Target, a DUF1569 domain-containing protein from Oceanospirillaceae: MSGLLQELQALNGQRLRSGTAWSVSEVFQHCAQSIRGSMDGYPQHYSSLFKHTAGSAALAVFRAAGSMRHNLTEGLPGMVAADPALEQEVALQMLLVALQDFMAYSAELAPHFAYGELDKTAYAAAHELHIRNHLQQIFPA

Starting design, a 67-residue minibinder: MLGMLSFDDLEEAFRANPGLLRAFLAVLERAYAAGGPSPRDRRWLRRWIRRARRILREHRRRHRRRR

Modelled complex:
Amino acid sequence: MSGLLQELQALNGQRLRSGTAWSVSEVFQHCAQSIRGSMDGYPQHYSSLFKHTAGSAALAVFRAAGSMRHNLTEGLPGMVAADPALEQEVALQMLLVALQDFMAYSAELAPHFAYGELDKTAYAAAHELHIRNHLQQIFPA
Amino acid sequence: MLGMLSFDDLEEAFRANPGLLRAFLAVLERAYAAGGPSPRDRRWLRRWIRRARRILREHRRRHRRRR
Repeated sequence: MSGLLQELQALNGQRLRSGTAWSVSEVFQHCAQSIRGSMDGYPQHYSSLFKHTAGSAALAVFRAAGSMRHNLTEGLPGMVAADPALEQEVALQMLLVALQDFMAYSAELAPHFAYGELDKTAYAAAHELHIRNHLQQIFPA
Repeated sequence: MLGMLSFDDLEEAFRANPGLLRAFLAVLERAYAAGGPSPRDRRWLRRWIRRARRILREHRRRHRRRR
């Protein structure tokens, strides 16, 4: 987790491009929204049955593999779409603040929309896997 | 990504770990047989069960032939 923060901080001031249909700014906003949801709550959830079966198993598999593969241009259920006009540097700051807030967060975390209830350690792993999967498609310009 | 979780996202890991897939399949089959799931939940359960069973059958055939 702290290594991820340092890697993201190193992106400040860099010219970046996205390998997906989302701009770099949109990727950063999406990742920030995902982290915010763990503290504030996600607006929509998969069914309880899905979360207790497929969802919990999926996270266990991703953690065991040490990597996540997913659709990199699909938004979070019910979340407002990223603002394409937002500057990359502002969006990166949103992500950095969200990550720092999560690392310091000591209150009860909200249930994940797909994985269900997670303790702090499992949530941190989920966030890191998710962000790193997106970062695989962020390149120097 | 976090809005869409599909069996395809997990398939590689399941093929690498058939024991994990077998345990997962047992959970899905129990949930399907219970009769409580909504029609929507029953539909995705059916799809995931079929795919898990196919992978396990393929693994058993390959394992047997390598003996």

The site was a largely hydrophobic helical stretch of the target, from L49 to A65, together with neighbouring loops. The binder's N-terminal loop made backbone hydrogen bonds to target Y46 and set L5 against target Y46, F50, A58 and F62. Its three helices covered the hydrophobic stretch with L10 (helix 1), L20, F24 and V27 (helix 2), and W44 and W48 (helix 3), while its D41 hydrogen-bonded to target S47.

All structures and binding effects here were computed, not measured. Each mutant was built on and compared with the reference, the best design up to that point. Mutations always refer to the binder.

When L5M and E12P were put into the binder, predicted affinity rose. In the N-terminal loop, M5 kept the backbone hydrogen bond to target Y46 and the packing on F50 and A58, but traded packing on Y46 and F62 for Y115. Position 12, in helix 1, only grazed target R69 before and after. The gain could not be assigned to either mutation, and both were carried forward.

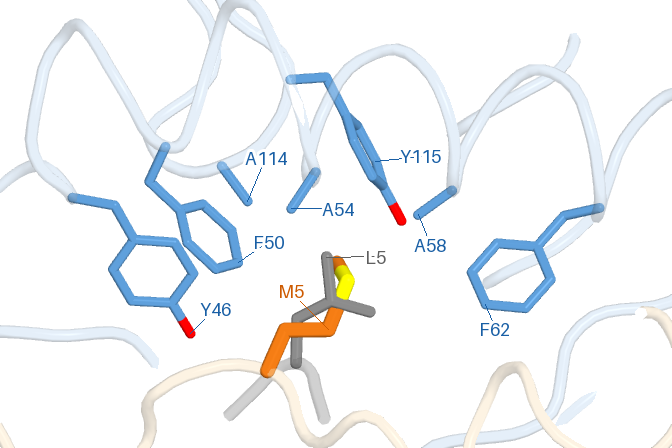
L5M near target Y46, F50, A58 and Y115, with the old side chain gray, the new one orange and target residues blue. Dashes in these pictures mark polar contacts in a single prediction; only those that persist from model to model count as bonds in the text.

Once D9S was introduced, the design became a tighter binder in the prediction. In helix 1, D9 had rested against target R69, whereas serine hydrogen-bonded to that residue's backbone and touched target F62. Binder M4 also gained a backbone hydrogen bond with target N71 and packing on L76 and H130. A small, neutral hydroxyl side chain probably let this region settle closer. D9S was kept.

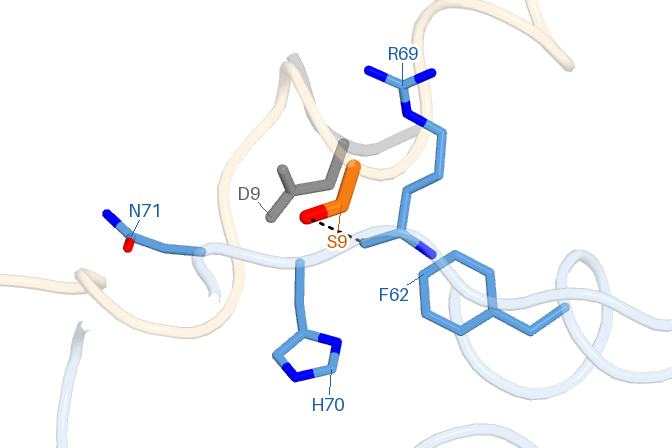
D9S beside target F62, R69, H70 and N71.

M4F was predicted to come out about level with the reference. Phenylalanine met the same target residues as methionine (H70, L76, F113 and H130) and preserved the backbone hydrogen bond with N71. The ring reached nothing new in this pocket, and the reference was unchanged.

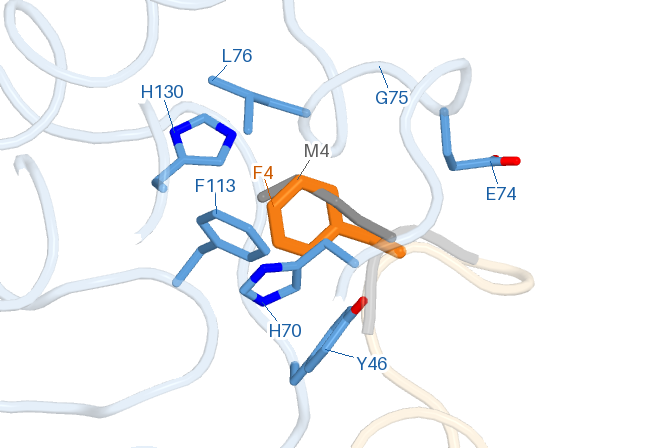
M4F among target H70, L76, F113 and H130.

With F24V and A31M in helix 2, predicted affinity fell sharply. F24 had lain over target A54 and A57, and A31 had only brushed target L49. The mutant could not be placed reliably on the target, so its contacts were unknown. Valine may have been too short to cover the alanines, or methionine too bulky to fit. Neither was kept.

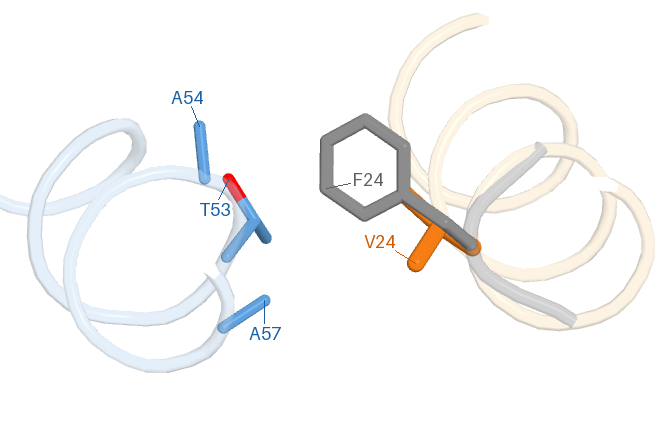
F24V overlaid on the earlier design's pose, with target T53, A54 and A57.

Introducing M4W made the design a tighter predicted binder. Tryptophan retained methionine's contacts and extended to target M68, H112, A114 and Y115, and the backbones of binder W4 and M5 gained hydrogen bonds to target Y46. Since phenylalanine had made little difference, the benefit probably came from the larger indole filling the pocket rather than from aromatic character alone. This mutant became the reference.

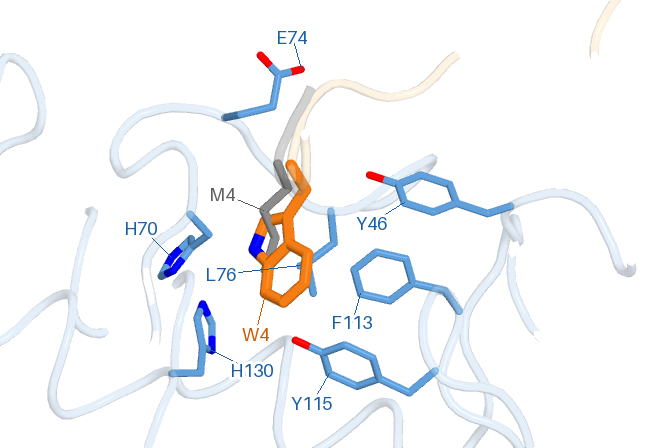
M4W among target Y46, H70, L76, F113, Y115 and H130.

The mutant carrying L2R and D41L was computed to come out far behind the reference. In the binder's loop, L2 had leaned on target Y46 and F50, while D41 in helix 3 had hydrogen-bonded to target S47 and touched L49. No dependable bound arrangement emerged. A leucine side chain cannot make that hydrogen bond, and arginine brought charge to a hydrophobic contact, so either could have been responsible. Both were dropped.

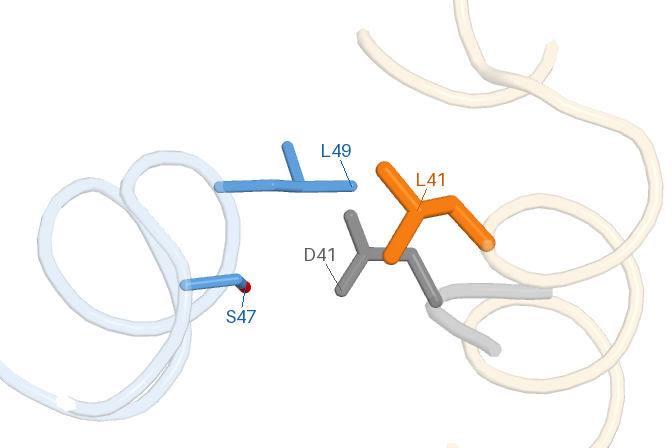
D41L next to target S47 and L49.

When V27D was put into helix 2, predicted affinity roughly held. Valine had touched target T53, whereas aspartate found no lasting partner. That contact apparently contributed little, and the carboxylate may have stayed in solvent. The reference retained V27.

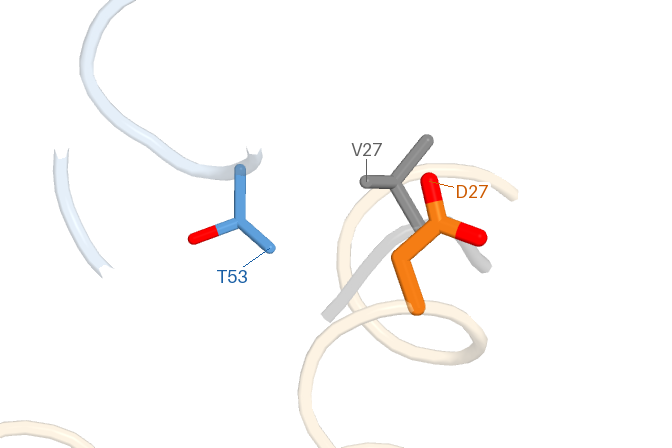
V27D beside target T53.

Once M5L and F24Y were introduced, the design was expected to bind more tightly. The restored L5 kept methionine's contacts except target Y115. Y24 still covered target A54 and A57, and added packing on A58 and a hydrogen bond to the A54 backbone. Binder F14, L20 and A31 also picked up target V61, A64 and T53, respectively. The tyrosine hydroxyl was a plausible source of the gain, but was never tested alone. Both mutations were carried forward.

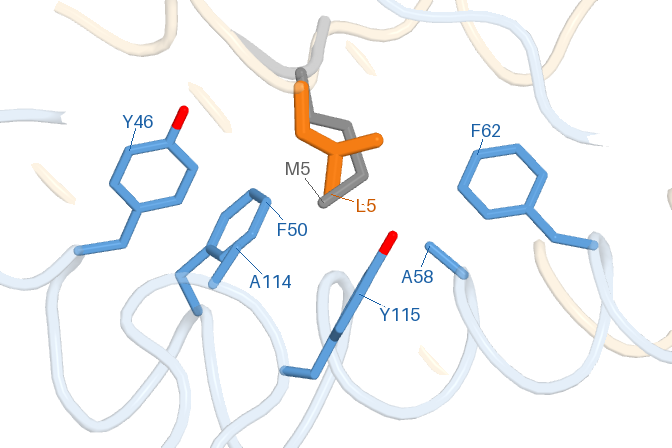
M5L among target Y46, F50, A58, F62 and Y115.

V27A with L28I came out far behind the reference in the prediction. In helix 2, A27 lost target T53, while I28 touched T53 as well as leucine's former partner A54. Binder Y24 slipped off target A58. Because V27D had given up T53 without evident cost, that loss alone was an unlikely cause. The β-branched isoleucine may have shifted the helix, though the pair left this unresolved. Both were discarded.

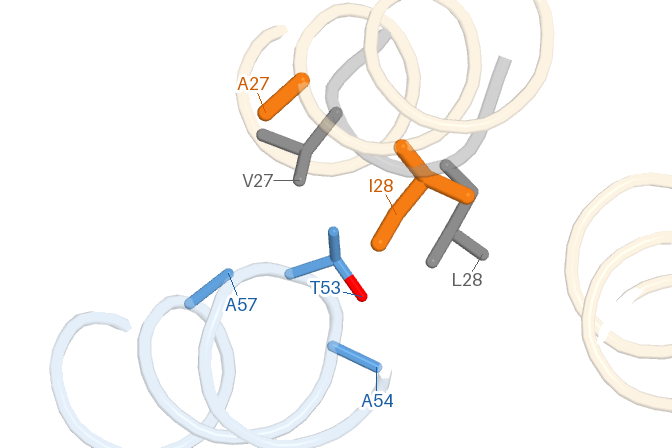
V27A and L28I facing target T53, A54 and A57.

Putting L10S and A13I into helix 1 lowered predicted affinity greatly. L10 had covered target A58, V61 and F62. Serine kept only F62 and hydrogen-bonded to the target R69 backbone, while binder S9 lost its own bond there. A13 had scarcely reached target V61 and A65, whereas I13 pressed on target F62, S67 and R69. Binder W4 also lost target A114. The new contacts apparently did not make up for the uncovered hydrophobic patch, and the reference stood.

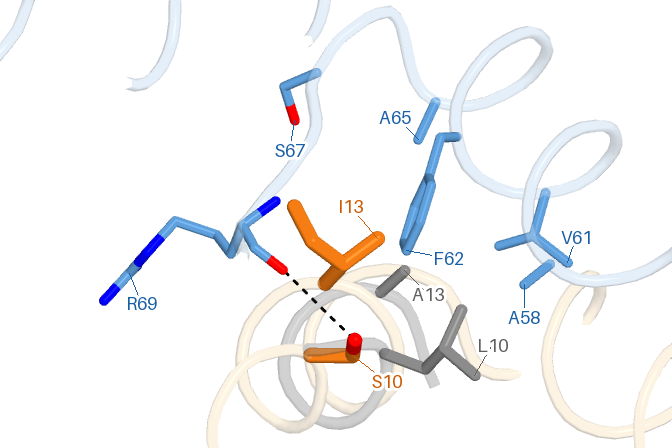
L10S and A13I with target A58, V61, F62, S67 and R69.

With W4F and S9N introduced, the design became a much weaker binder in the model. F4 lost target M68, H112, A114 and Y115, along with hydrogen bonds to target N71 and H130. N9 kept the bond to the target R69 backbone and added packing on R69 and H70, and binder L20 left target A64. An underfilled pocket was consistent with the earlier position 4 mutants, although asparagine may have contributed. Neither was kept.

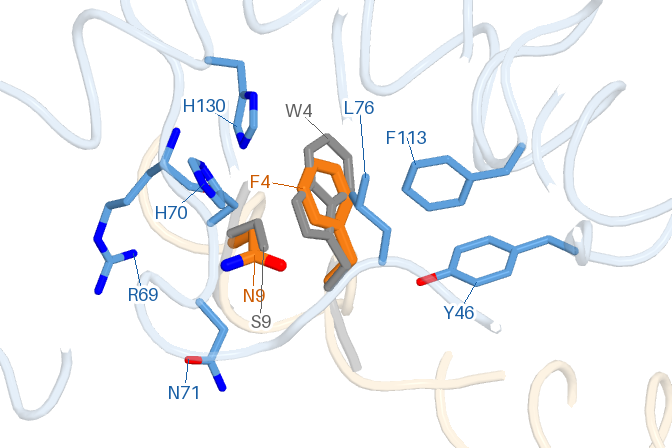
W4F and S9N near target R69, H70, N71, L76, F113 and H130.

L20Y was predicted to come out behind the reference. In helix 2, leucine had sat against target A64, but tyrosine only skimmed target V61. In this background, the larger ring seemingly gave up a contact without finding a firm replacement. L20 stayed.

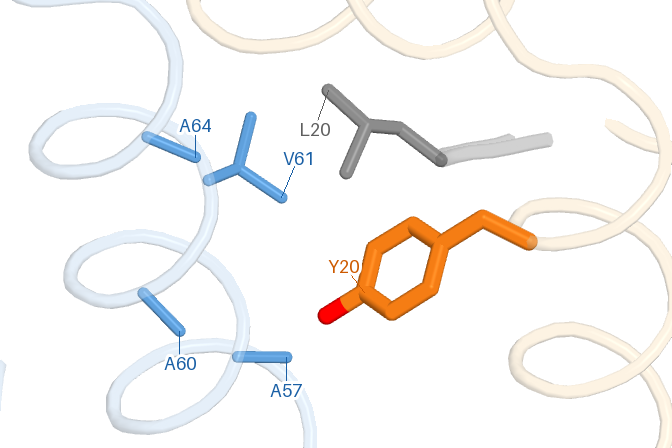
L20Y alongside target A57, A60, V61 and A64.

When S9Q was put into the binder, computed affinity fell steeply. Glutamine lay against target R69 and H70 without serine's hydrogen bond to the R69 backbone. Binder W44 gained target L49, but binder P12 and L20 lost target R69 and A64, and binder Y24 lost its hydrogen bond to target A54. Changes this widespread suggested that the longer side chain had displaced the binder. S9 was retained.

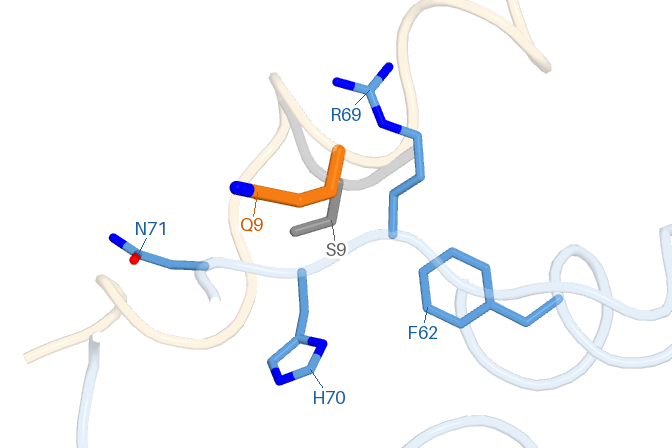
S9Q beside target F62, R69, H70 and N71.

Once W4D and Y24F were introduced, predicted binding became far weaker. Of tryptophan's target partners, D4 kept only H70, and F24 lost target A58 and the hydrogen bond to A54. Binder F14, L20 and L28 also lost packing, although binder G3 and W44 gained contacts. A short, charged side chain was probably a poor match for the pocket, but its effect could not be separated from that of the missing hydroxyl. Both mutations were dropped.

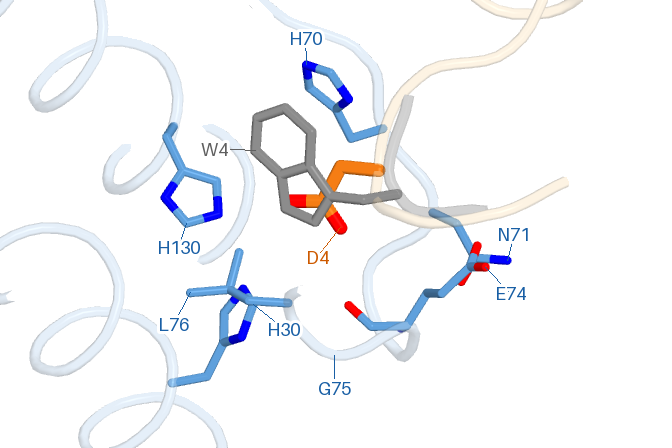
W4D among target H70, N71, E74, L76 and H130.

The L2V and W4L mutant was modelled as far behind the reference. L2 had contacted target Y46 and F50, and W4 had filled the pocket around target H70, F113 and H130. The mutant had no trustworthy placement from which to read new contacts. Shrinking both side chains may have unmoored the N-terminal loop, and the reference was unchanged.

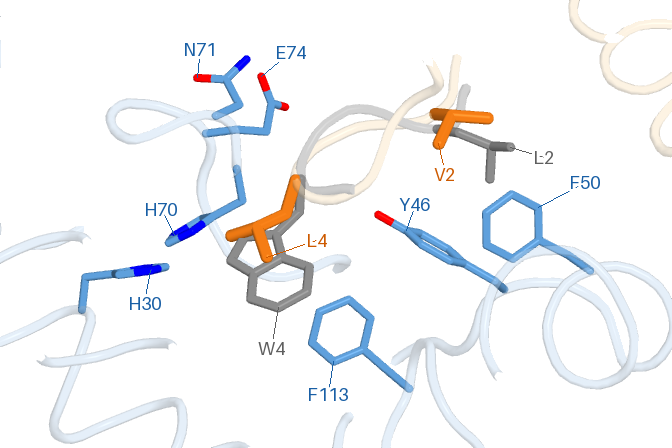
L2V and W4L with target Y46, F50, H70 and F113.

With L2H and P37A in the binder, predicted affinity rose. H2 lay against target Y46 and F50 as leucine had. A37, in the loop before helix 3, made only marginal contact with target L49, where proline had packed. Binder L5 gained target Y115 and binder V27 gained target A57, while W4 lost its backbone hydrogen bond with target N71. These mixed changes did not clearly explain the gain. Both mutations entered the reference.

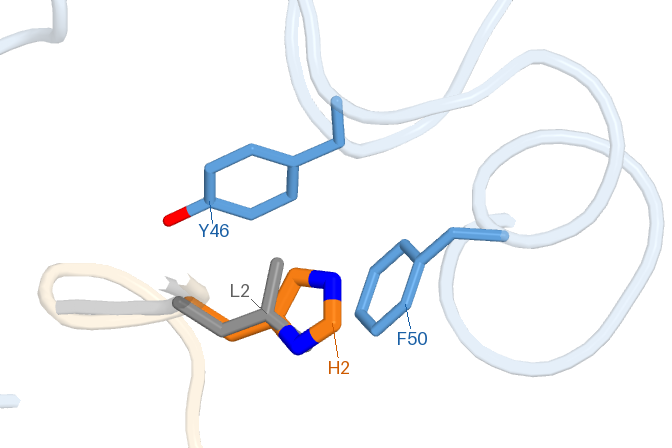
L2H next to target Y46 and F50.

Introducing S9W made the design a weaker predicted binder. Tryptophan spread over target R69, H70 and N71 but lacked the hydrogen bond to the R69 backbone. Binder L20 moved from target A64 to V61, and binder V27 lost target A57. As with glutamine, extra bulk appeared to be a poor substitute for serine's close polar fit, and S9 stayed.

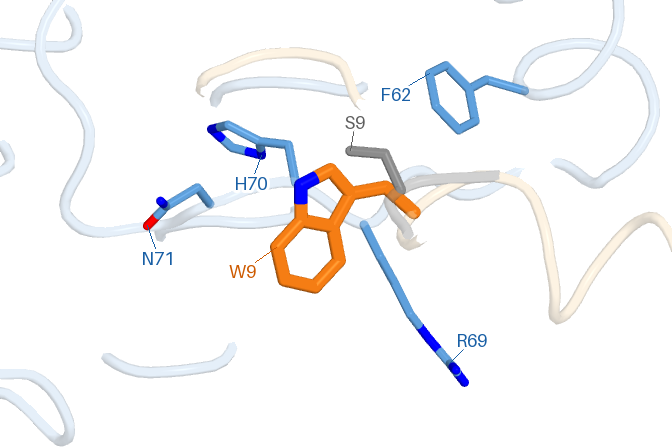
S9W beside target F62, R69, H70 and N71.

L20Y with R47E was expected to come out about level with the reference. This time Y20 lay on target V61, A64 and A65 and hydrogen-bonded to the A64 backbone. Binder position 47, in helix 3, had no persistent target contact in either form. The difference from L20Y alone could have reflected the charge reversal or the newer reference, but in neither setting did the tyrosine mutant offer an advantage. Neither mutation was kept.

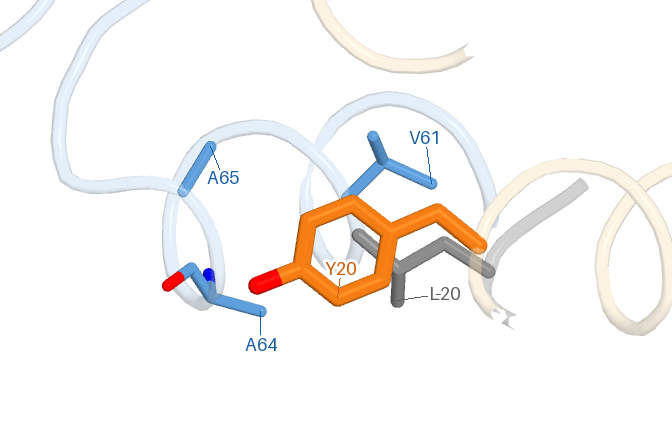
L20Y alongside target V61, A64 and A65.

The best design carried L2H, M4W, D9S, E12P, F24Y and P37A. It was predicted to bind far better than the starting design, with a confidently modelled interface.

Final sequence: MHGWLSFDSLEPAFRANPGLLRAYLAVLERAYAAGGASPRDRRWLRRWIRRARRILREHRRRHRRRR

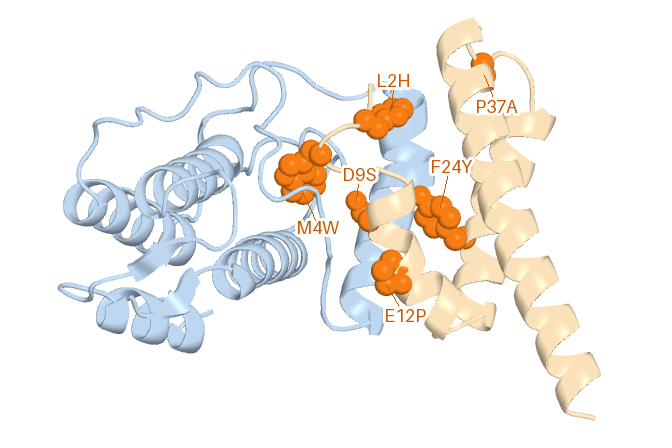
The final complex, with the target pale blue, the binder pale orange and side chains that differ from the start as orange spheres.

Overall, the predictions favored a large anchor at binder position 4 and a small polar residue at position 9, the preferences best supported by single mutants. Tryptophan at 4 filled the target pocket formed by M68, H70, L76, H112 to Y115 and H130 more fully than methionine or phenylalanine. Serine at 9 hydrogen-bonded to the target R69 backbone and outperformed aspartate, glutamine and tryptophan.

Along the target's helical face, the favored designs supplied hydrophobic cover through binder L5, L10, Y24, W44 and W48, with hydrogen bonds from Y24 to target A54 and from D41 to target S47. Support for these was less direct, since they were changed only in pairs or, for W44 and W48, not at all. Binder position 27 tolerated a charge, and tyrosine at 20 brought no benefit. The predictions argued against bulk at position 9 and, from paired mutations, against a smaller or charged residue at 4, a polar one at 10, and loss of the ring at 24 or the hydrogen-bonding side chain at 41.